The target is a DUF211 domain-containing protein.

Target sequence: MATIRQLVLDVLKPHEPTMLSIAQEIAETDGVDGVNAILIEMDEEVRNIKFTIEGEDIDYDTVTGVIEDTGATVHSVDQVACGDRIVDEMSTPQD

Starting minibinder sequence: SKRKKRLKKRAKELLKEGYKISISVFKKNGDTIVRPEIKDLNGNSISLEINEKTGKIKIIVKMKKPLTIPIEPLLKVLEFIIKNI

Modelled complex:
Amino acid sequence: MATIRQLVLDVLKPHEPTMLSIAQEIAETDGVDGVNAILIEMDEEVRNIKFTIEGEDIDYDTVTGVIEDTGATVHSVDQVACGDRIVDEMSTPQD
Amino acid sequence: SKRKKRLKKRAKELLKEGYKISISVFKKNGDTIVRPEIKDLNGNSISLEINEKTGKIKIIVKMKKPLTIPIEPLLKVLEFIIKNI
């Protein structure tokens, strides 16, 4: 069964908690190696954040649960990258 | 507060001008690293790399070409980063 190695989520969040706080909570879940949070847009009430989440075995329900428990909404799943084994990942950076 | 209001306005201006504002959180050698970053349309960037355990901070500046940049906007961008992490 293929594991999720990358998730890209478009998230609508209220003013609190901060973008950093949510990224830290996601990064603390099992299987996650790192989180990048890009501020896409903000208005009076809402921030639009793109989270890029990378890891060895990312649990979709756990990550989206962390986000939604803060009061934020996962607006869309923009990308899911799955890997079967490291063997394919070792092939070829090209110059 | 007045300071937070000015910083929010600055953030909106930067977004309108096409800057990318981001924060990354990742593990490196068992330590958690926080990296706030601001990047322009040309790929020039300034970021901090903060080790949460040790408190060490690296300042990372990437420029594709030498640029003449007024220091004041740069310092204000850094202030924004600090207040929003």
């Amino acid at each position: 069964m293929a594991t999720i190695r990358q998730l890209v989520l478009d998230v609508l969040k209220p003013h609190e908690p901060t973008m950093l706080s949510i990224a830290q909570e996601i990064a603390e879940t099992d299987g996650v190696d790192g989180v990048n949070a890009i501020l896409i847009e903000m208005d009076e009430e809402v921030r639009n954040i793109k989270f890029t989440i990378e890891g060895e075995d990312i649990d979709y329900d756990t990550v989206t649960g962390v986000i939604e428990d803060t009061g934020a909404t996962v607006h869309s799943v923009d990308q899911v990258a799955c890997g079967d084994r490291i063997v394919d990942e070792m092939s070829t950076p090209q110059d | 507060s007045k300071r937070k209001k000015r910083l929010k306005k600055r953030a909106k201006e930067l977004l309108k001008e096409g800057y990318k504002i981001s924060i990354s959180v990742f593990k490196k050698n068992g330590d958690t690293i926080v990296r706030p970053e601001i990047k322009d349309l040309n790929g020039n960037s300034i970021s901090l790399e903060i080790n949460e355990k040790t408190g060490k901070i690296k300042i990372i500046v990437k420029m594709k070409k030498p640029l003449t940049i007024p220091i004041e906007p740069l310092l204000k961008v850094l202030e924004f980063i600090i207040k929003n992490i």

All structures and effects on binding described here come from computation, not experiment.

## Round 1: Arg3Glu

The Arg3Glu variant is set against the starting design, the initial reference, and its predicted binding is indistinguishable. Neither residue at this position in binder helix 1 makes a lasting target contact, which probably explains why the charge reversal is tolerated. The replacement is not kept.

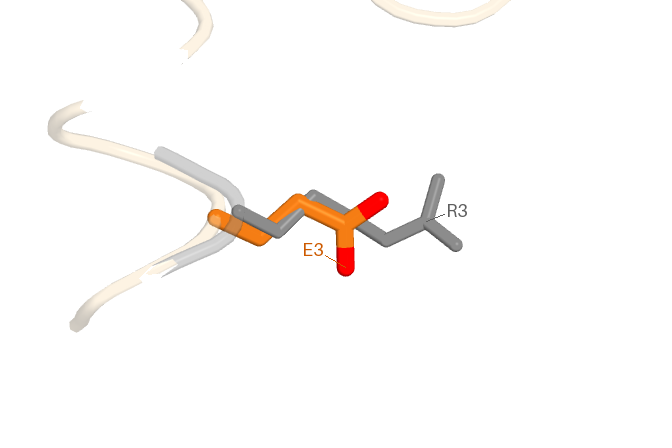
Arg3Glu, with the old side chain gray and the new one orange; target residues, blue in close-ups, are here too distant to draw. These views use one predicted model apiece and draw its polar contacts as dashes; the text goes by what most predictions agree on, which may be fewer bonds.

## Round 2: Lys83Glu

In the Lys83Glu variant, predicted recognition of the target is intact. This charge reversal lies in binder helix 2, and neither side chain engages the target consistently. The reference keeps Lys83.

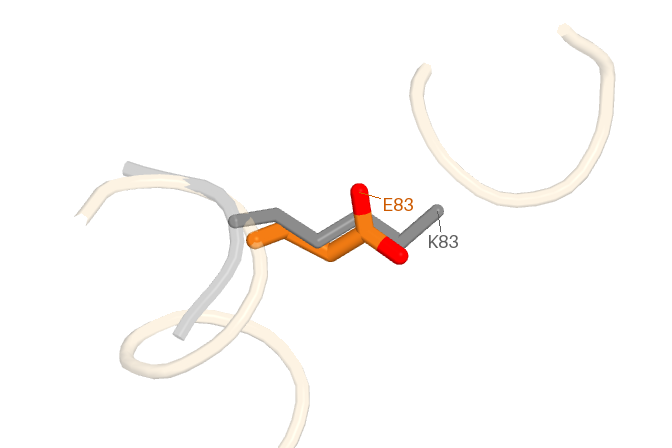
Lys83Glu, with no target residue near enough to show.

## Round 3: Leu15Tyr, Val25Ala, Val34Ala

The net effect of Leu15Tyr, Val25Ala and Val34Ala is to reduce predicted binding. In helix 1, Tyr15 still rests against target Leu39 and Glu41, but exchanges contact with Met42 for hydrogen bonds to the target backbone at Ile40 and Glu41. In strand 1, Ala25 keeps its backbone bond to target Val35 and its contact with Ala23, but no longer reaches target Gln24 or Ala27. In strand 2, Ala34 meets target Gln24 instead of Leu20.

Binder Glu52 also loses its hydrogen bond to target Gln24, while binder Lys27 gains contacts with target Glu28, Thr29 and Val32. Poorer nonpolar coverage of the target helix may explain the decline, although no replacement is tested alone. All three are discarded.

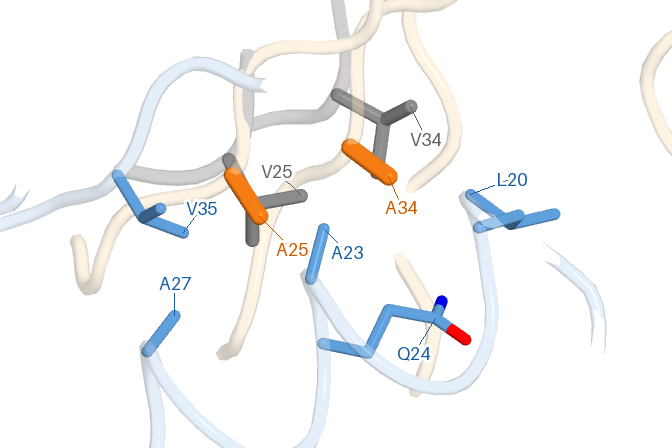
Val25Ala and Val34Ala with target Leu20, Ala23, Gln24, Ala27 and Val35.

## Round 4: Lys12Asn

Lys12Asn renders the binder neither more nor less potent in predicted binding. From helix 1, Lys12 lies against target Met42 and Asp43 and forms a salt bridge with Glu44. The shorter, neutral asparagine retains only the Met42 contact, suggesting that the salt bridge adds little. The reference is unchanged.

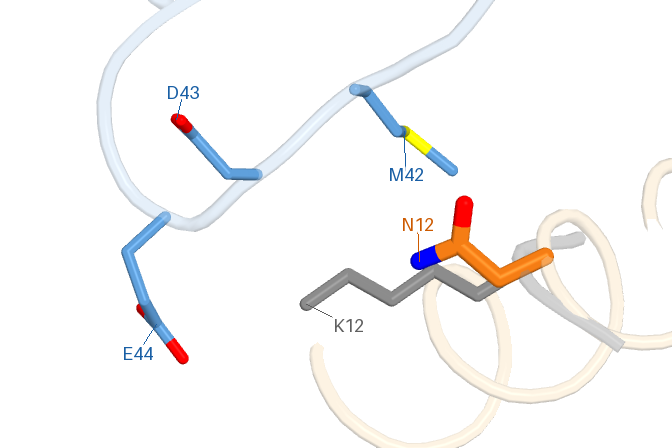
Lys12Asn with target Met42, Asp43 and Glu44.

## Round 5: Lys12Met

Swapped into the reference, Lys12Met does not appreciably alter modelled binding. Methionine likewise touches only target Met42, so both polar and nonpolar side chains appear able to stand in for the charged one. Lys12 stays.

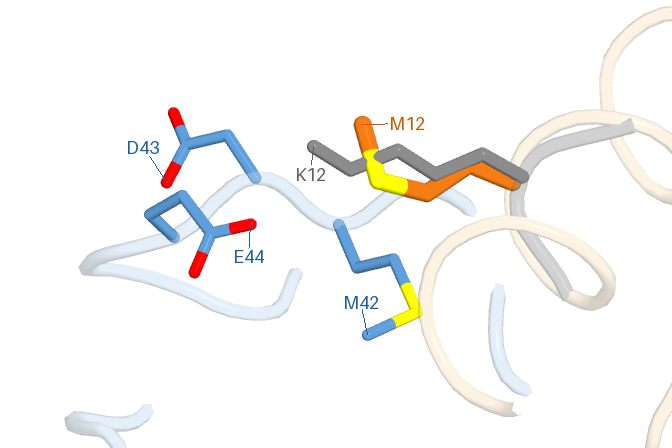
Lys12Met beside target Met42, Asp43 and Glu44.

## Round 6: Ile23Ser

The Ile23Ser variant is compared with the reference, and its computed binding is far inferior. Ile23, in strand 1, covers target Met19 and Leu20 while its backbone pairs with target Ala37. Serine preserves the pairing and the Leu20 contact but loses Met19, and probably leaves this hydrophobic patch poorly filled. New contacts from binder Ile85 to target Lys13, Leu39 and Met42 do not compensate. Ile23 is retained.

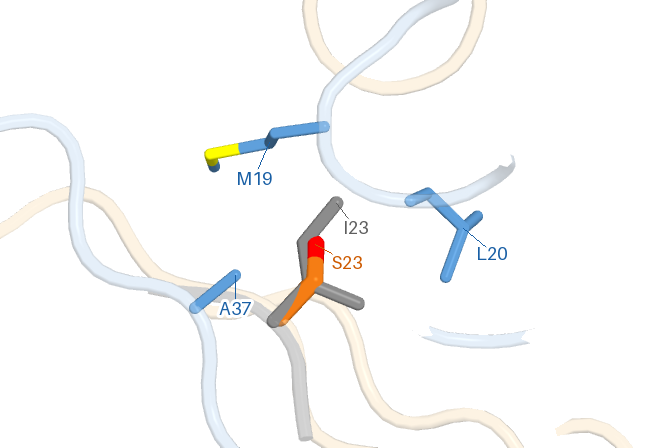
Ile23Ser with target Met19, Leu20 and Ala37.

## Round 7: Ser24Val

In the Ser24Val variant, modelled recognition is preserved. This strand 1 position loses its hydrogen bond to target Asn36 but still sits against that residue, so the hydroxyl seems dispensable. The replacement is not adopted.

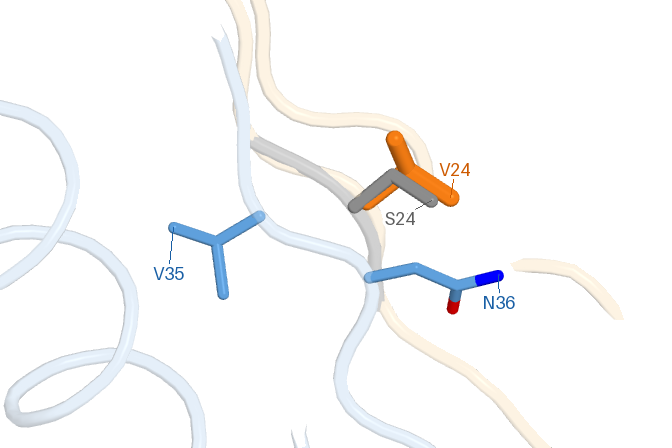
Ser24Val with target Val35 and Asn36.

## Round 8: Asn84Asp

The effect of Asn84Asp is to boost predicted binding greatly. At the end of helix 2, Asn84 only grazes target Leu20, whereas Asp84 lightly contacts target Thr18 and Arg47. The binder's terminal Ile85 gains a hydrogen bond from its backbone to target Lys13 and settles against target Leu39.

The negative charge plausibly suits a region containing these lysine and arginine side chains and helps seat the terminus, since the aspartate's own contacts are slight. This variant becomes the reference.

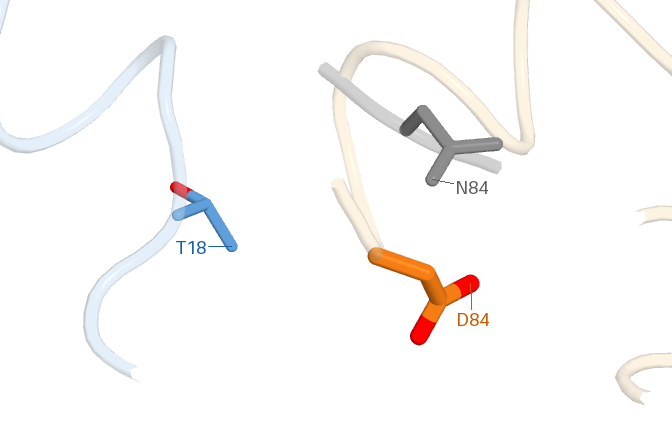
Asn84Asp beside target Thr18.

## Round 9: Thr32Asn

Thr32Asn leaves the binder's predicted affinity about the same. Neither residue holds a target contact from this strand 2 position. Binder Val25 loses contact with target Ala23 and Ala27, without evident cost. Thr32 stays.

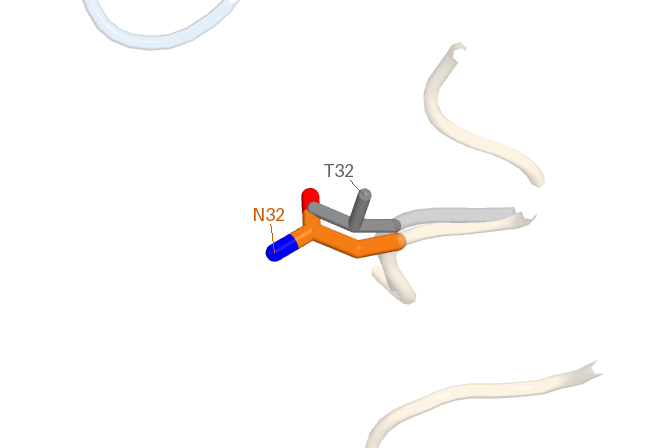
Thr32Asn, with no target residue within drawing distance.

## Round 10: Val25Leu

Introduced into the reference, Val25Leu makes little difference to computed binding. Leucine maintains the backbone bond to target Val35 and the contacts with Ala23 and Gln24, and reaches target Leu20 in place of Ala27. The two aliphatic residues apparently cover the helix comparably. Val25 is retained.

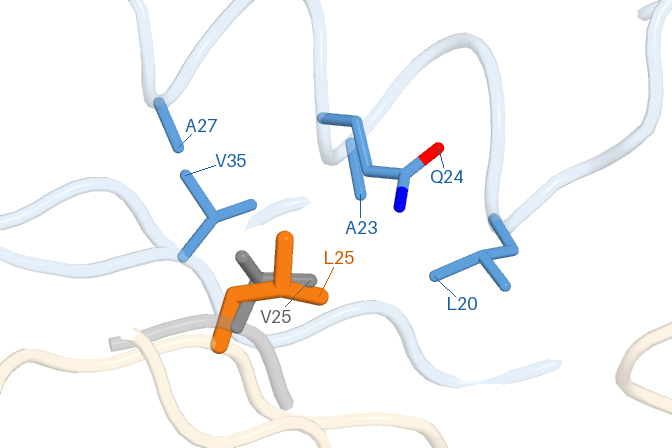
Val25Leu with target Leu20, Ala23, Gln24, Ala27 and Val35.

## Round 11: Lys8Arg, Lys12Gly, Ile21Met

Set against the reference, the variant carrying Lys8Arg, Lys12Gly and Ile21Met shows inferior predicted binding. In helix 1, Arg8 remains against target Met42 and near the like-charged target Arg47, but lacks the lysine's salt bridge to Glu44. Gly12 gives up both target Met42 and Glu44. In strand 1, Met21 keeps the backbone bond to target Leu39 but loses the side-chain packing.

These accumulated losses, perhaps with glycine destabilizing the helix, could explain the result, but their shares cannot be separated. The set is dropped.

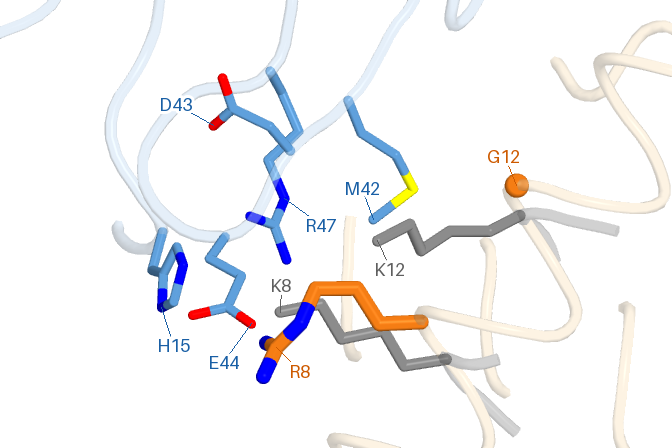
Lys8Arg and Lys12Gly with target His15, Met42, Asp43, Glu44 and Arg47.

## Round 12: Lys39Glu, Leu41Lys, Asp84Asn

With Lys39Glu, Leu41Lys and Asp84Asn, predicted recognition is much poorer. Binder positions 39, in strand 2, and 41, in a loop, have no persistent target contact before or after. Position 84 loses its charge and its light contact with target Arg47, and binder Ile85 leaves target Lys13 and Leu39 for Leu20. This reverses the changes of round 8, making Asp84Asn the likeliest cause, though the others may contribute. None is kept.

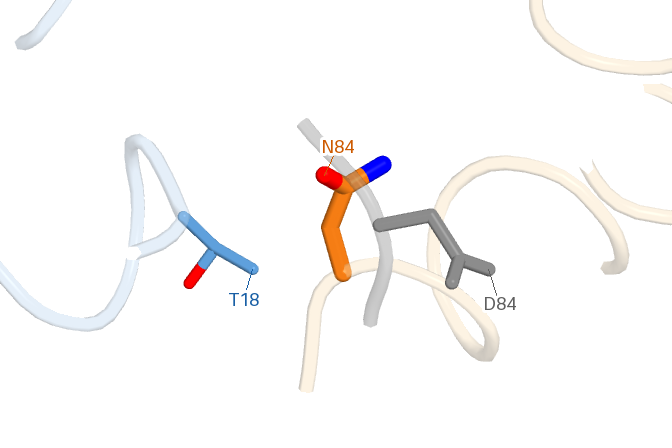
Asp84Asn near target Thr18, with the old binder superposed on the new pose.

## Round 13: Ile23Leu, Asp84Asn, Ile85Phe

Together, Ile23Leu, Asp84Asn and Ile85Phe reduce modelled binding. Leu23 still covers target Met19 and Leu20 and adds packing against Ala37. Phe85 preserves the backbone-mediated bonds to target Lys13 and Met19, and extends its packing from Leu39 to target Met19, Met42 and Arg47. Binder Leu15 loses contact with target Glu41.

The mostly richer contacts do not explain the decline, although removal of the charge at position 84 might. The reference stands.

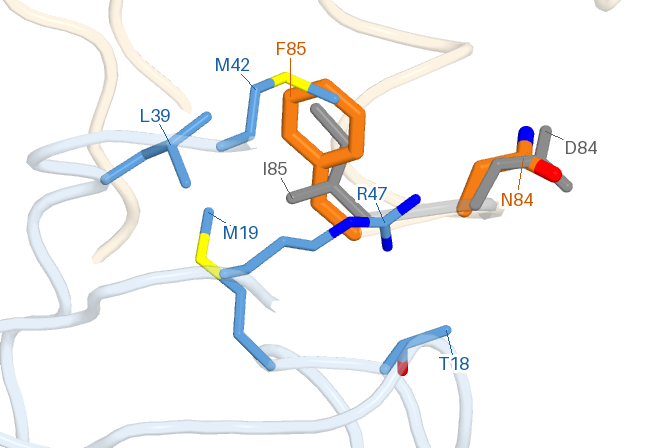
Ile85Phe and Asp84Asn with target Thr18, Met19, Leu39, Met42 and Arg47.

## Round 14: Glu52Leu, Ile71Pro, Ile85Val

Glu52Leu, Ile71Pro and Ile85Val render the binder more potent in predicted binding. Leu52, in a loop, only brushes target Gln24, to which the glutamate forms a hydrogen bond. Position 71, in helix 2, has no stable target contact in either form. The smaller Val85 preserves the bonds to target Lys13 and Met19 and the packing against Leu39, while binder Ile21 loses its own packing there.

The contacts offer no clear reason for the gain, and no single replacement can be credited. All three pass into the new reference.

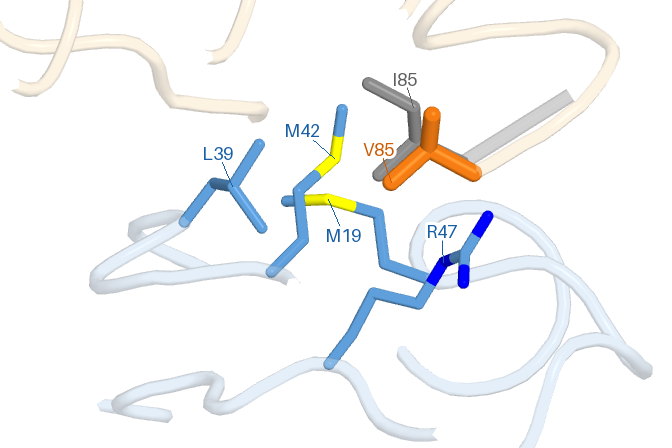
Ile85Val with target Met19, Leu39, Met42 and Arg47.

## Round 15: Ser45Thr

Swapped into the new reference, Ser45Thr does not noticeably alter predicted binding. It adds a methyl group in strand 3, where neither residue steadily engages the target. Ser45 stays.

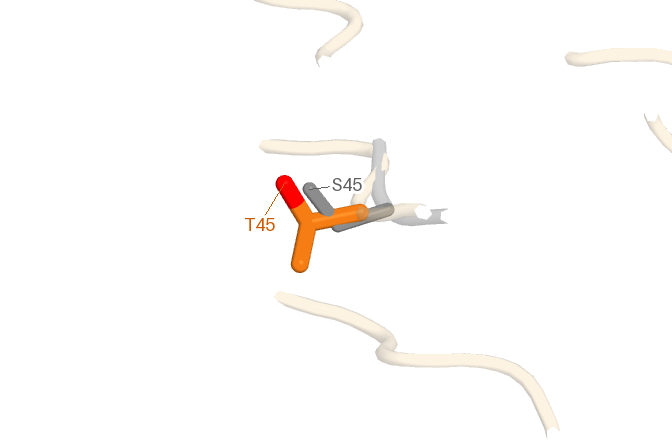
Ser45Thr, with no target residue close enough to appear.

## Round 16: Lys39Glu

The Lys39Glu variant is indistinguishable from the reference in computed binding. The position again makes no lasting target contact, and its tolerance here argues against this replacement having driven the loss in round 12. It is not carried forward.

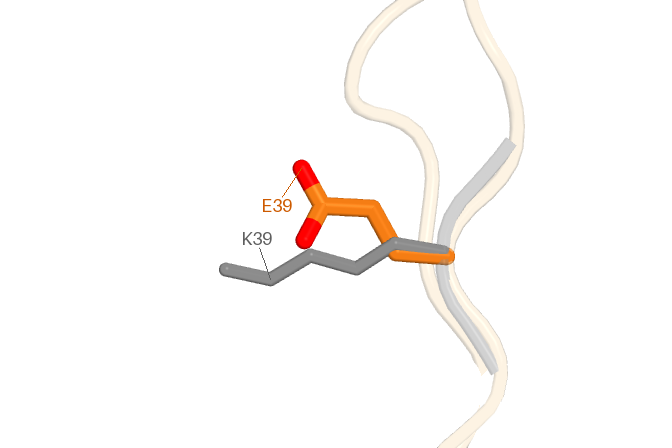
Lys39Glu, too far from the target for its residues to be drawn.

## Round 17: Lys28Arg

In the Lys28Arg variant, predicted recognition is intact. The exchange conserves positive charge at a strand 1 position where neither side chain has a regular target partner. Lys28 is retained.

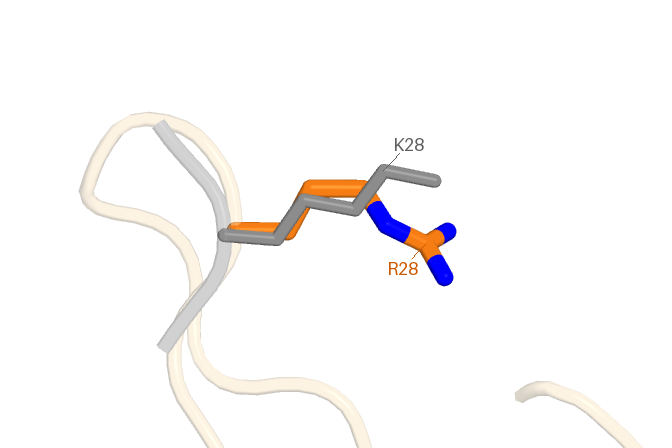
Lys28Arg, with no target residue in range.

## Round 18: Asn29Asp

Asn29Asp essentially leaves modelled binding as it is. Neither residue in this binder loop maintains a target contact, suggesting that the benefit of the same chemistry at position 84 depends on location. The reference is unchanged.

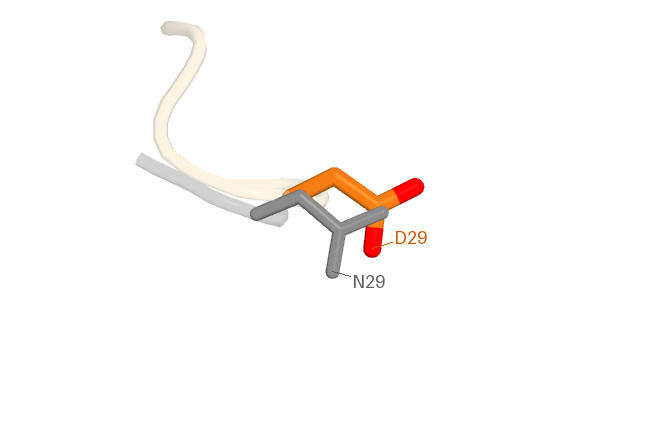
Asn29Asp, with no target residue near enough to draw.

## Round 19: Val61Ile, Asp84Pro, Val85Phe

Val61Ile, Asp84Pro and Val85Phe render the binder far less potent in predicted binding. Position 61, in strand 4, remains without a steady target partner. Pro84 grazes only target Thr18, losing the aspartate's light contacts with His15 and Arg47. Phe85 loses the bonds to target Lys13 and Met19 and the packing against Leu39, and merely skims target Glu16 and Thr18. Added contacts of binder Leu15 with target Met42 and binder Ile82 with target Leu20 do not offset this.

Because Phe85 stays anchored in round 13, the uncharged, conformationally restricted proline is the more plausible reason the terminus is displaced, though it is not tested alone. The set is rejected.

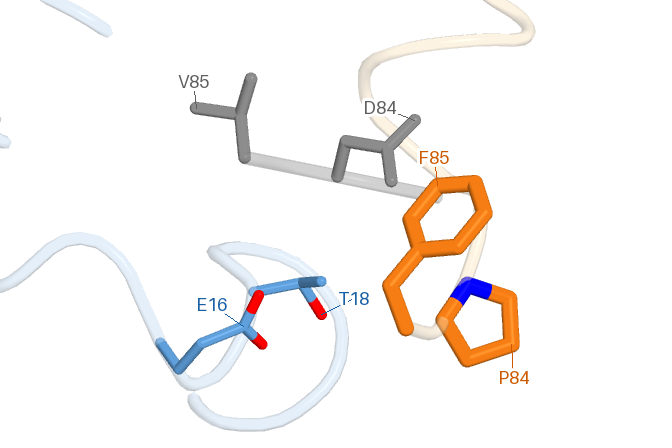
Val85Phe and Asp84Pro with target Glu16 and Thr18, the old binder superposed on the new pose.

## Final design and target preferences

The best design overall is the round 14 variant, carrying Glu52Leu, Ile71Pro, Asn84Asp and Ile85Val. Its predicted binding is far better than that of the starting design, and its interface is modelled with confidence.

Final sequence: SKRKKRLKKRAKELLKEGYKISISVFKKNGDTIVRPEIKDLNGNSISLEINLKTGKIKIIVKMKKPLTIPPEPLLKVLEFIIKDV

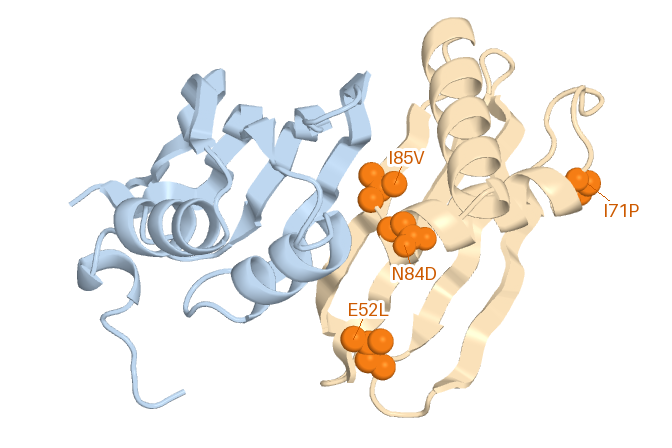
The whole final complex, with the target pale blue, the binder pale orange and side chains that differ from the start as orange spheres.

The predictions favor a binder strand whose backbone at positions 21, 23 and 25 pairs with target Leu39, Ala37 and Val35. Aliphatic side chains cover the adjoining target helix: binder Ile23 over target Met19 and Leu20, valine or leucine at binder position 25, and binder Val34 against target Leu20. Serine at position 23 is strongly disfavored, and alanines at 25 and 34 are suspect, though tested only in combination.

At the binder's C terminus, the predictions favor aspartate at position 84, followed by valine or isoleucine that lies against target Leu39 and bonds through its backbone to target Lys13 and Met19. Every variant that gives up Asp84 has poorer predicted binding, so asparagine and proline are best avoided there.

Binder helix 1 places Lys8 and Lys12 by target Met42 and Glu44, and Leu15 against target Leu39. Position 12 accepts asparagine or methionine, which both preserve the Met42 contact, whereas glycine appears only in a disfavored combination. Single replacements at positions without target contact bring no predicted gain.